User: The target is a phosphoesterase from Bacillota.

Target sequence: MKIGVISDTHIPRASKAVPKEVFKIFSGAELIIHAGDIVEEAAIKELESIAPVIAVHGNRDSEELKSSLPENRILTLKGFRIGVLHGHGEKGTTLSRMPEFFKDEALDCIIFGHSHIPYNQMINNTLYFNPGSPTAKKRQKYPSVGIIVLDNEIHASIEYLQTK

Starting nanobody, numbered sequentially: QVQLQESGGGLVQPGGSLRLSCAASGRTSSRYFLSWFRQAPGKEREFVATAFLGNDVKFYADSVQGRFTVSRDNAKNTVYLQMNSLKPEDTAVYYCAIGKPTLGRMRYDYWGQGTQVTVSS

The two are predicted to dock like this:
């Protein structure tokens, strides 16, 4: 099962549209997970041309999006338990907040965003995965998205875009 | 327009099994998903499981993971809920609902009438 993982699109603020390379990278995905900071729903409509999109809200999303999208999700996919949370908060770093938020859950993977810093590391038998942002230019050297492949194991990669 | 018909409910002993069916009539597409919900007396309706109609994506509530399996037969426009190792707390009216992902949300456009499942000694 191929899953497209995207976060912090910030459309239209950071870009007018989802970068074209994302559609090529997500080709053949069966599901797309958006880890928040969507800003406007147009970005989701574009991604829905590829595969069904499931999202959580982020701190920069409108109150309408925050009220209609959950703060987190826990999904059971191919027998793997996957947590999704944008990861914004008042104390600590984005990464440091993930274990505390999900401390009572037995998760195989945590997908998060917010920091715009790609991250792909196994910690205590849980994969921590941040796809970065496909549109952010100031805090991230190269725009990125993620791919997760589920078979007998979780395979995850950061896919860097060539902007322009 | 889509109409949904549930079947396969009944009375079963603890530890028993049932298979529910949700037959869809009308126009569906590969972008749709079908979900099972249940509602026990005096409780809110709760999510049980989801199957996508165009791929093998499936979700389960934690309370049924490992005991319930959702499957589909696209030729019959039918989704099944295989319920194993049934417990008294699984007693509820089971509903199927269909929709498509809408702007990152799981929205349900059509609902079935429900089928009663009773798990009792």
């Amino acid at each position: 099962m191929k899953i497209g993982v995207i976060s912090d699109t910030h459309i239209p603020r950071a870009s007018k549209a989802v970068p074209k390379e994302v559609f090529k990278i997500f080709s053949g995905a069966e599901l797309i997970i958006h880890a928040g900071d969507i800003v406007e729903e147009a970005a989701i409509k574009e991604l829905e041309s590829i595969a069904p999109v499931i999202a959580v809200h982020g701190n920069r999303d409108s109150e309408e999006l925050k009220s209609s999208l959950p703060e987190n999700r826990i999904l059971t996919l191919k027998g793997f338990r996957i947590g999704v949370l944008h990861g914004h908060g008042e104390k600590g770093t984005t990464l440091s907040r993930m274990p505390e938020f999900f401390k009572d859950e037995a998760l195989d993977c945590i997908i998060f965003g917010h920091s715009h810093i790609p991250y792909n590391q196994m910690i205590n038998n849980t994969l921590y995965f941040n796809p970065g942002s496909p549109t952010a230019k100031k805090r991230q050297k190269y725009p990125s998205v993620g791919i997760i492949v589920l078979d007998n194991e979780i395979h995850a990669s950061i896919e860097y875009l060539q902007t322009k | 327009q889509v109409q949904l018909q549930e079947s396969g409910g009944g009375l079963v002993q603890p530890g028993g099994s049932l298979r529910l069916s949700c037959a869809a009539s009308g126009r569906t597409s590969s972008r749709y998903f079908l979900s099972w919900f249940r509602q026990a007396p005096g409780k809110e309706r709760e999510f049980v499981a989801t199957a996508f109609l165009g791929n093998d994506v499936k979700f389960y509530a934690d309370s049924v993971q490992g005991r319930f399996t959702v499957s589909r037969d696209n030729a019959k426009n039918t989704v099944y809920l295989q319920m194993n190792s049934l417990k008294p707390e699984d007693t509820a009216v089971y509903y199927c609902a269909i929709g498509k992902p809408t702007l990152g949300r799981m929205r349900y456009d059509y609902w079935g009438q429900g089928t009663q499942v009773t798990v009792s000694s």

Expert: Every structure and binding outcome here is a prediction from modelled interfaces, not a measurement.

User: The first round puts asparagine in place of the binder's Lys100, a CDR3 residue with no steady target contact. Which is predicted to bind more strongly, the variant or the starting template?

Expert: The template, by far. The variant has no reliable pose. Contacts don't explain this, though Lys100 may help shape the loop.

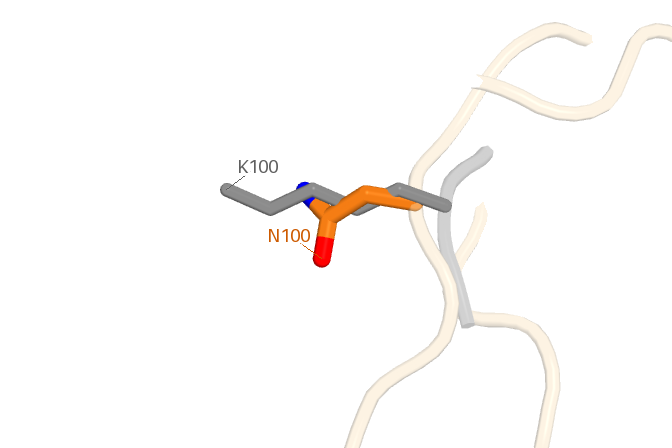
Asparagine in place of Lys100, with no target residue near enough to draw; close-ups show old side chains gray, new ones orange and target residues blue. Here and below, any dashes link polar atoms that lie close in one sampled model; a bond that most other predictions lack is treated as absent in the text.

User: Next is tyrosine in place of CDR3's Pro101, which rests against target Pro52. Does predicted binding match, exceed or fall short of the template's?

Expert: It falls far short, and no convincing complex emerges. Proline restrains the backbone, and in this setting tyrosine may offer nothing to offset that loss.

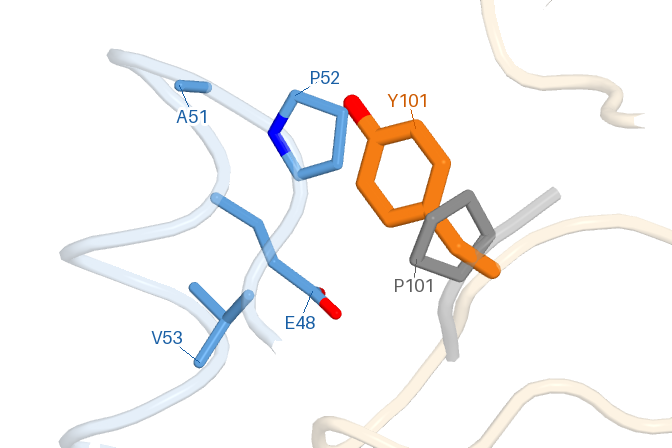
Tyrosine in place of Pro101, near target Pro52 and Val53.

User: Now come proline in place of Arg31, threonine in place of Asn55, valine in place of Phe59 and isoleucine in place of Arg107. Arg31 grazes target Glu48, Asn55 hydrogen-bonds to target Glu30's backbone, Phe59 lies against target Leu31, Ile54, Leu75 and Leu77, and Arg107 has no steady partner. Is this worth pursuing?

Expert: No, predicted binding is much worse, with no dependable pose. Valine may cover that hydrophobic patch poorly, but no mutation can be singled out.

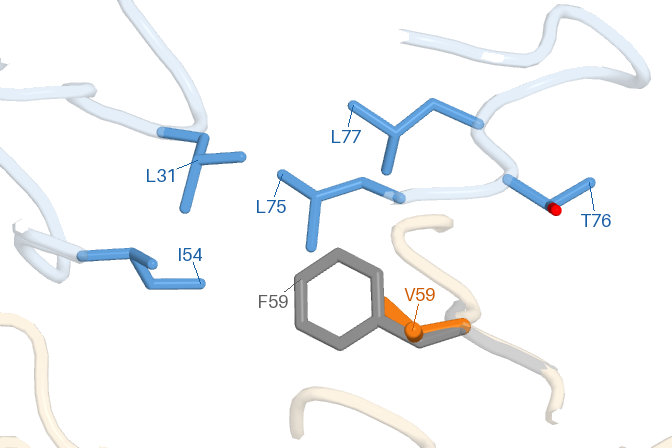
Valine in place of Phe59, overlaid near target Leu31, Ile54, Leu75 and Leu77.

User: Does isoleucine in place of Thr102, a CDR3 residue that only brushes target Glu48, impair binding?

Expert: Yes, predicted binding is impaired, and the pose becomes uncertain. So faint a contact doesn't account for the result.

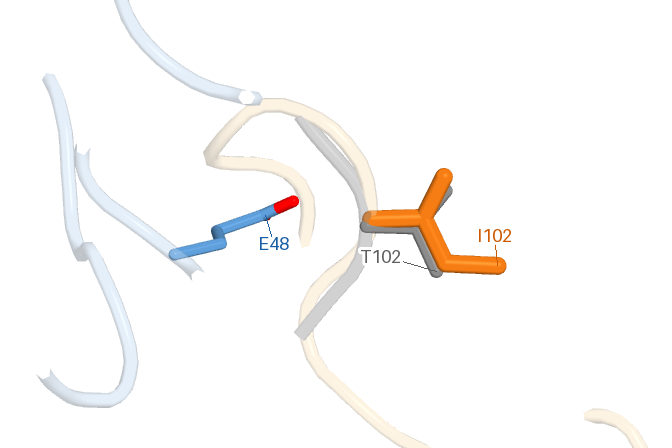
Isoleucine in place of Thr102, beside target Glu48.

User: CDR3's Gly104 makes a backbone-to-backbone hydrogen bond with target Ala55. Where does valine in place of Gly104 stand against the template?

Expert: Far behind in predicted binding, with no trustworthy pose. This particular bond may need a close approach or backbone shape that a branched side chain hinders.

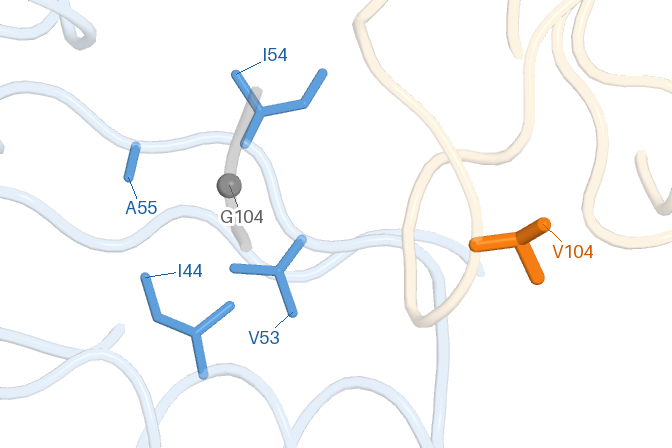
Valine in place of Gly104, overlaid near target Ile44, Val53, Ile54 and Ala55.

User: Take valine in place of Gly104 again, with glutamine in place of Tyr32, alanine in place of Val57 and threonine in place of Lys58. Tyr32 has no steady contact, Val57 sits against target Met1, Glu30 and Leu31, and Lys58 skims target Thr76 and Leu77. Does the set help, hurt or do neither?

Expert: It hurts predicted binding badly, leaving the pose unresolved. Valine alone does that in this template, so little can be learned about the other mutations.

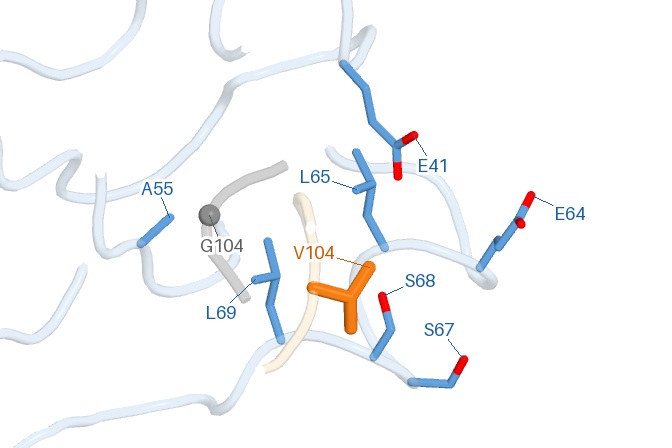
Valine in place of Gly104, overlaid near target Glu41, Ala55, Leu65 and Ser68.

User: CDR3's Leu103 leans on target Glu41 and Lys45, and its backbone hydrogen-bonds to target Glu48. With tryptophan in place of Leu103, which ranks higher, variant or template?

Expert: The template is predicted to bind more strongly, and the variant has no clear placement. The rigid indole may be too bulky against that helix.

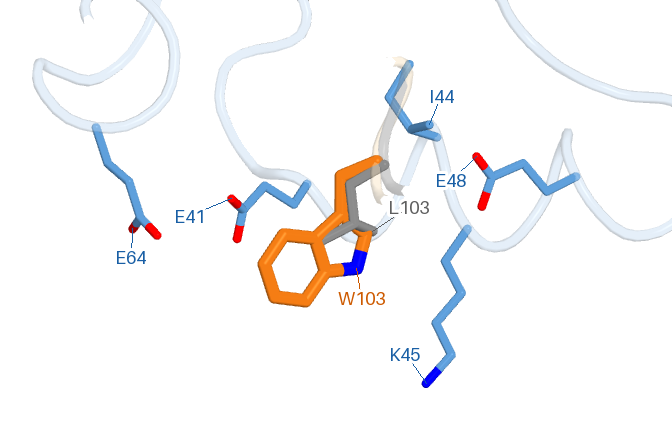
Tryptophan in place of Leu103, near target Glu41, Lys45 and Glu48.

User: This round has isoleucine in place of Phe33, alanine in place of Val57, serine in place of Lys58 and tryptophan in place of Pro101. Phe33 has no steady contact; the others touch the target as described earlier. Does it retain, exceed or fall short of the template's binding?

Expert: It exceeds it in the prediction and becomes the template. Trp101 packs against target Val53 and Ile54 and hydrogen-bonds to Val53's backbone. Ser58 pairs backbone to backbone with target Thr76, Ala57 only grazes target Leu31, Thr76 and Leu77, and Ile33 has no steady contact.

Elsewhere, Asp56 gains a hydrogen bond to target Lys78's backbone and Phe52 reaches target Ile54, while Phe59 leaves target Leu31, Ile54 and Leu77. Better pairing with the target's strands plausibly explains the gain, but credit belongs to the whole set.

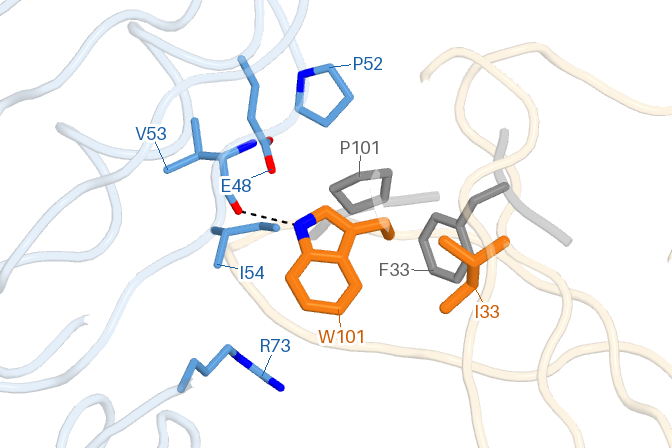
Tryptophan in place of Pro101 and isoleucine in place of Phe33, with target Pro52, Val53 and Ile54.

User: Is leucine in place of Ala57, with its light touch on target Leu31, Thr76 and Leu77, worth pursuing?

Expert: No, it is expected to bind far worse, and no firm pose appears. With CDR2 now lying along the target's strand, there may be room only for a small side chain.

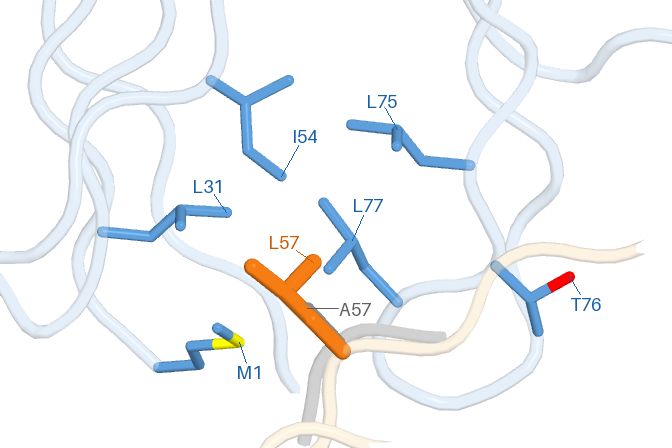
Leucine in place of Ala57, overlaid near target Leu31, Thr76 and Leu77.

User: In this template, Gly104 just brushes target Ile44, Glu48, Val53, Leu69 and Arg73. Does valine in place of Gly104 impair binding here?

Expert: No, it improves predicted binding and joins the template. Val104 meets target Glu41, and Leu103 settles against target Ile44, Val53 and Ile54, although Trp101 loses target Ile54 and Arg105 loses target Ser68. This template already lacks the glycine's bond to target Ala55, which may be why valine now fits. A mutation's effect depends on the loop around it.

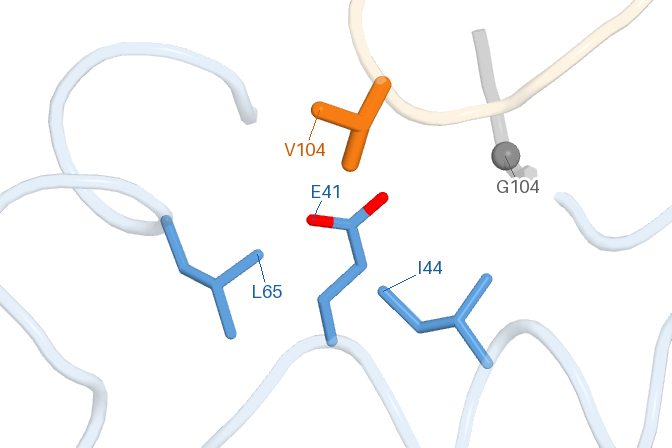
Valine in place of Gly104, overlaid near target Glu41, Ile44 and Leu65.

User: Where does phenylalanine in place of Val104, which touches target Glu41, stand relative to the template?

Expert: Behind it in predicted binding. The ring reaches target Glu41, Ile44, Leu65, Ser68 and Leu69, and Trp101 regains target Ile54. However, Trp101 loses target Pro52, Leu103 loses target Val53 and Phe59 loses target Arg73. The larger side chain probably makes its contacts at the expense of the surrounding fit.

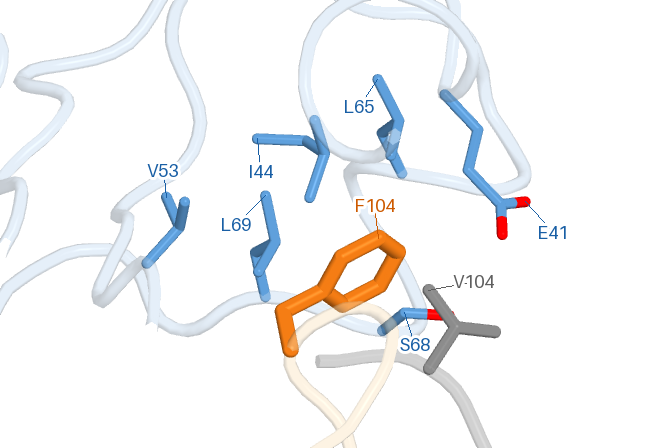
Phenylalanine in place of Val104, overlaid near target Glu41, Ile44, Leu65 and Leu69.

User: Rate lysine in place of Ser58, arginine in place of Lys100, threonine in place of Trp101 and valine in place of Thr102. Ser58 bonds to target Thr76's backbone, Lys100 has no steady contact, Trp101 touches target Pro52 and bonds to target Val53's backbone, and Thr102 grazes target Glu48.

Expert: Together they hurt predicted binding greatly. The pose shifts: Arg100 and Val102 pair with target Val53's backbone, and Thr101 hydrogen-bonds to target Glu48. But Lys58 has no steady contact, and CDR2 loses its bonds to target Glu30, Thr76 and Lys78. The new CDR3 contacts apparently cannot make up for that.

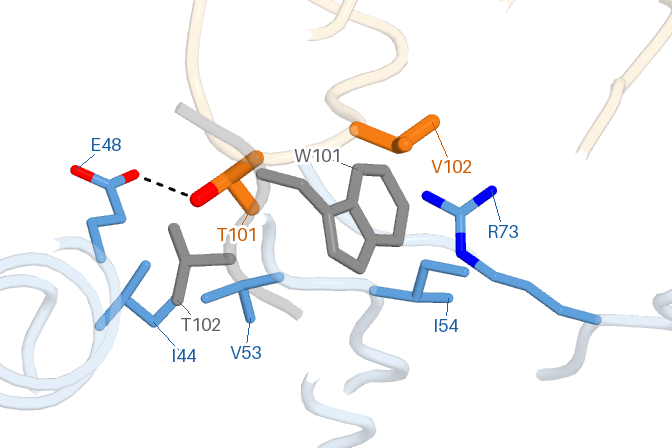
Threonine in place of Trp101 and valine in place of Thr102, overlaid near target Glu48, Val53 and Arg73.

User: CDR2's Asn55 touches target Met1 and hydrogen-bonds to target Glu30's backbone. Rank proline in place of Asn55 against the template.

Expert: The variant is predicted to be stronger, so proline is carried forward. Pro55 rests on target Glu30 without the hydrogen bond, and Asp56 now bonds to target Lys78 through its own backbone. Proline may stiffen the turn in a shape suited to that pairing.

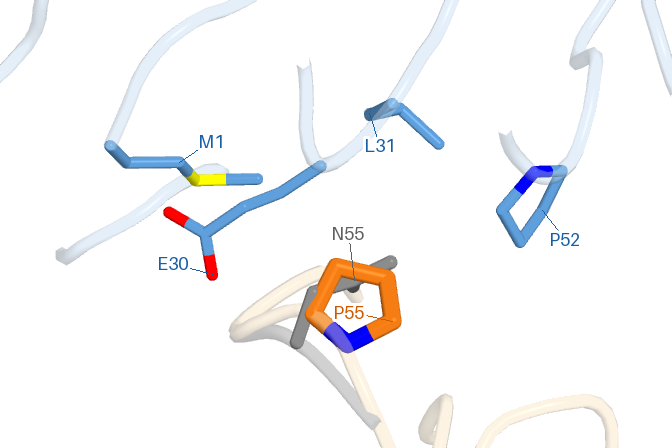
Proline in place of Asn55, near target Met1, Glu30 and Leu31.

User: CDR2's Leu53 has no steady target contact. With valine in place of Leu53, is binding retained, exceeded or reduced?

Expert: It is sharply reduced in the prediction, with no credible pose. Contacts give no explanation; leucine may support the binder's own loops.

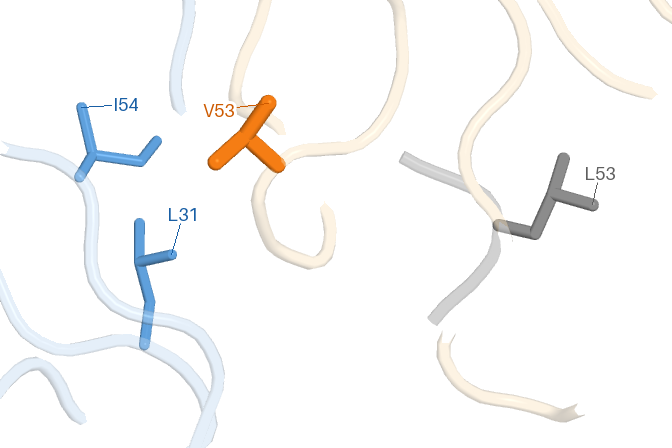
Valine in place of Leu53, overlaid near target Leu31 and Ile54.

User: Thr102 still only skims target Glu48. Is isoleucine in place of Thr102 worth pursuing in this template?

Expert: Not for binding, which is predicted to stay about the same, so threonine remains. Isoleucine skims the same residue. Its earlier cost seems to depend on the template.

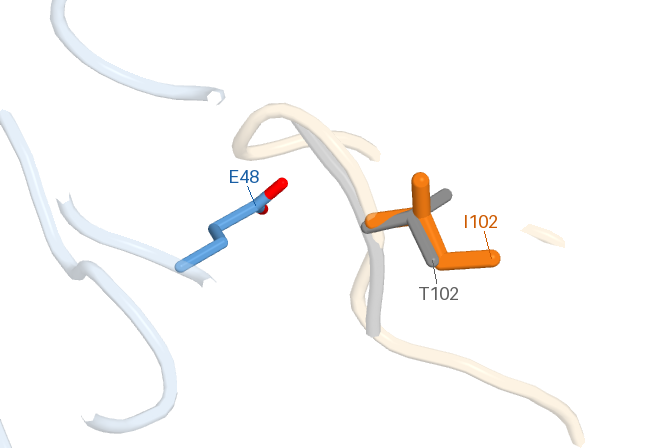
Isoleucine in place of Thr102, next to target Glu48.

User: Next are tryptophan in place of Arg31, leucine in place of Asp56, serine in place of Ala57 and aspartate in place of Trp101. Arg31 now bonds to target Glu48's backbone, Asp56 pairs with target Lys78, Ala57 keeps its light contacts, and Trp101 bonds to target Val53 and lies against target Ile54. Is binding impaired?

Expert: Yes, severely in the prediction, and the pose is undetermined. Aspartate would replace the indole with a negative charge near target Glu48, but the other mutations could matter as much.

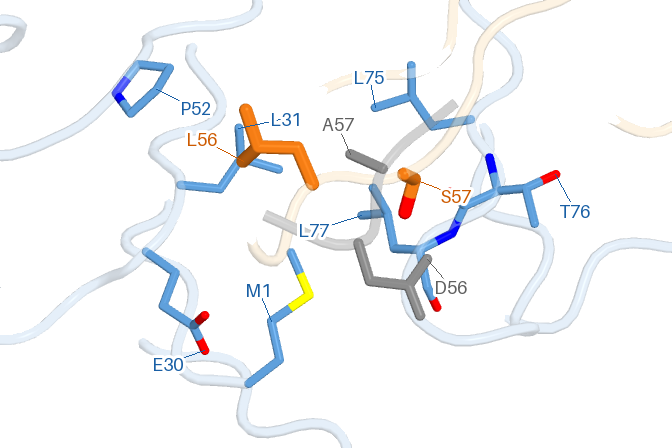
Leucine in place of Asp56 and serine in place of Ala57, overlaid near target Glu30, Leu31 and Leu77.

User: Consider isoleucine in place of Pro55, glutamine in place of Phe59, tyrosine in place of Val104 and histidine in place of Arg105. Pro55 touches target Glu30, Phe59 touches target Leu75, Val104 now lacks a steady contact, and Arg105 forms salt bridges with target Glu41 and Glu64. Where does this stand?

Expert: Far behind the template in predicted binding, without a believable pose. Histidine is short and mostly uncharged, so it probably cannot keep those bridges, though its effect isn't isolated.

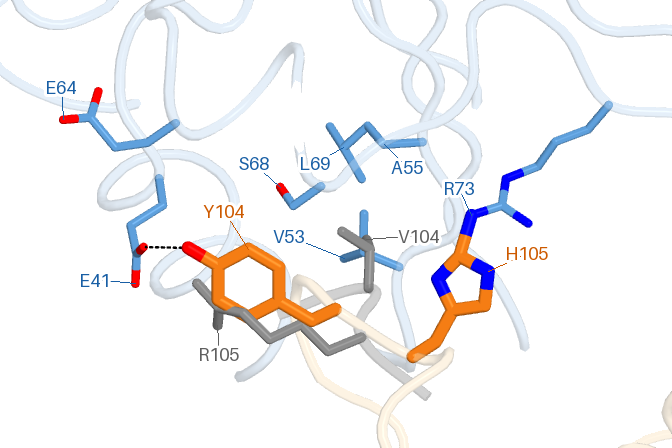
Tyrosine in place of Val104 and histidine in place of Arg105, near target Glu41, Glu64 and Ser68.

User: Rate tyrosine in place of Asp56, proline in place of Ala57, serine in place of Leu103 and isoleucine in place of Arg105. Leu103 now only grazes target Ile44 and Glu48; the others keep the contacts just described.

Expert: The set hurts predicted binding heavily, and no stable placement emerges. Isoleucine cannot form salt bridges, and proline may distort CDR2's backbone pairing, but the causes can't be separated.

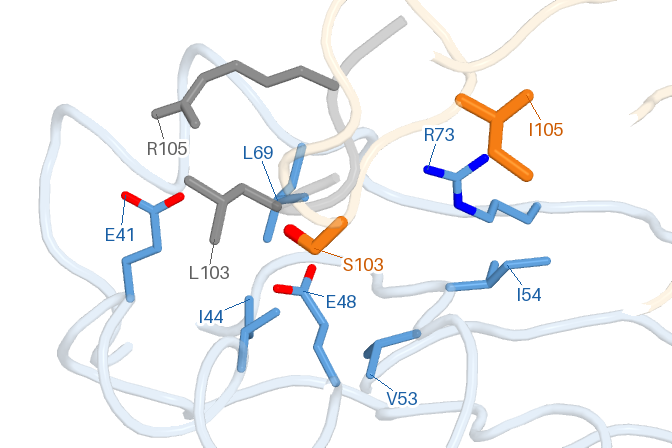
Serine in place of Leu103 and isoleucine in place of Arg105, near target Glu41, Ile44 and Glu48.

User: Which design is best overall?

Expert: The template carrying Ile33, Pro55, Ala57, Ser58, Trp101 and Val104. It is predicted to bind far better than the start, with a confidently modelled interface.

Final sequence: QVQLQESGGGLVQPGGSLRLSCAASGRTSSRYILSWFRQAPGKEREFVATAFLGPDASFYADSVQGRFTVSRDNAKNTVYLQMNSLKPEDTAVYYCAIGKWTLVRMRYDYWGQGTQVTVSS

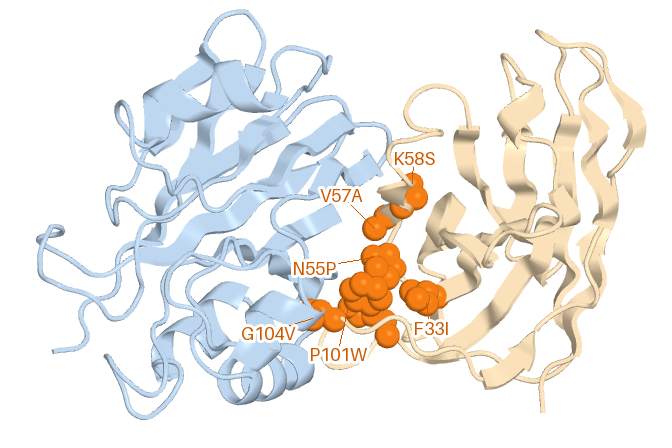
The final complex, with the target pale blue, the binder pale orange and side chains that differ from the start as orange spheres.

User: What does this target want from a binder?

Expert: The predictions favor backbone pairing backed by hydrophobic packing. In CDR2, Asp56 and Ser58 pair with target Lys78 and Thr76, with a rigid proline at binder position 55 and a small alanine at 57. Aromatic Phe52 covers target Pro52 and Ile54, and Phe59 covers target Leu75. In CDR3, Trp101 supplies both a hydrogen bond to target Val53's backbone and packing on target Ile54. The long, positive Arg105 bridges target Glu41 and Glu64, while CDR1's Arg31 bonds to target Glu48's backbone. Several of these residues are never mutated alone, so their importance is inferred from contacts.

The predictions disfavor bulk at binder positions 57, 103 and 104, and valine suits 104 only once the surrounding interface has changed. They also argue against assuming that residues without steady target contacts, such as Leu53 and Lys100, are free to vary.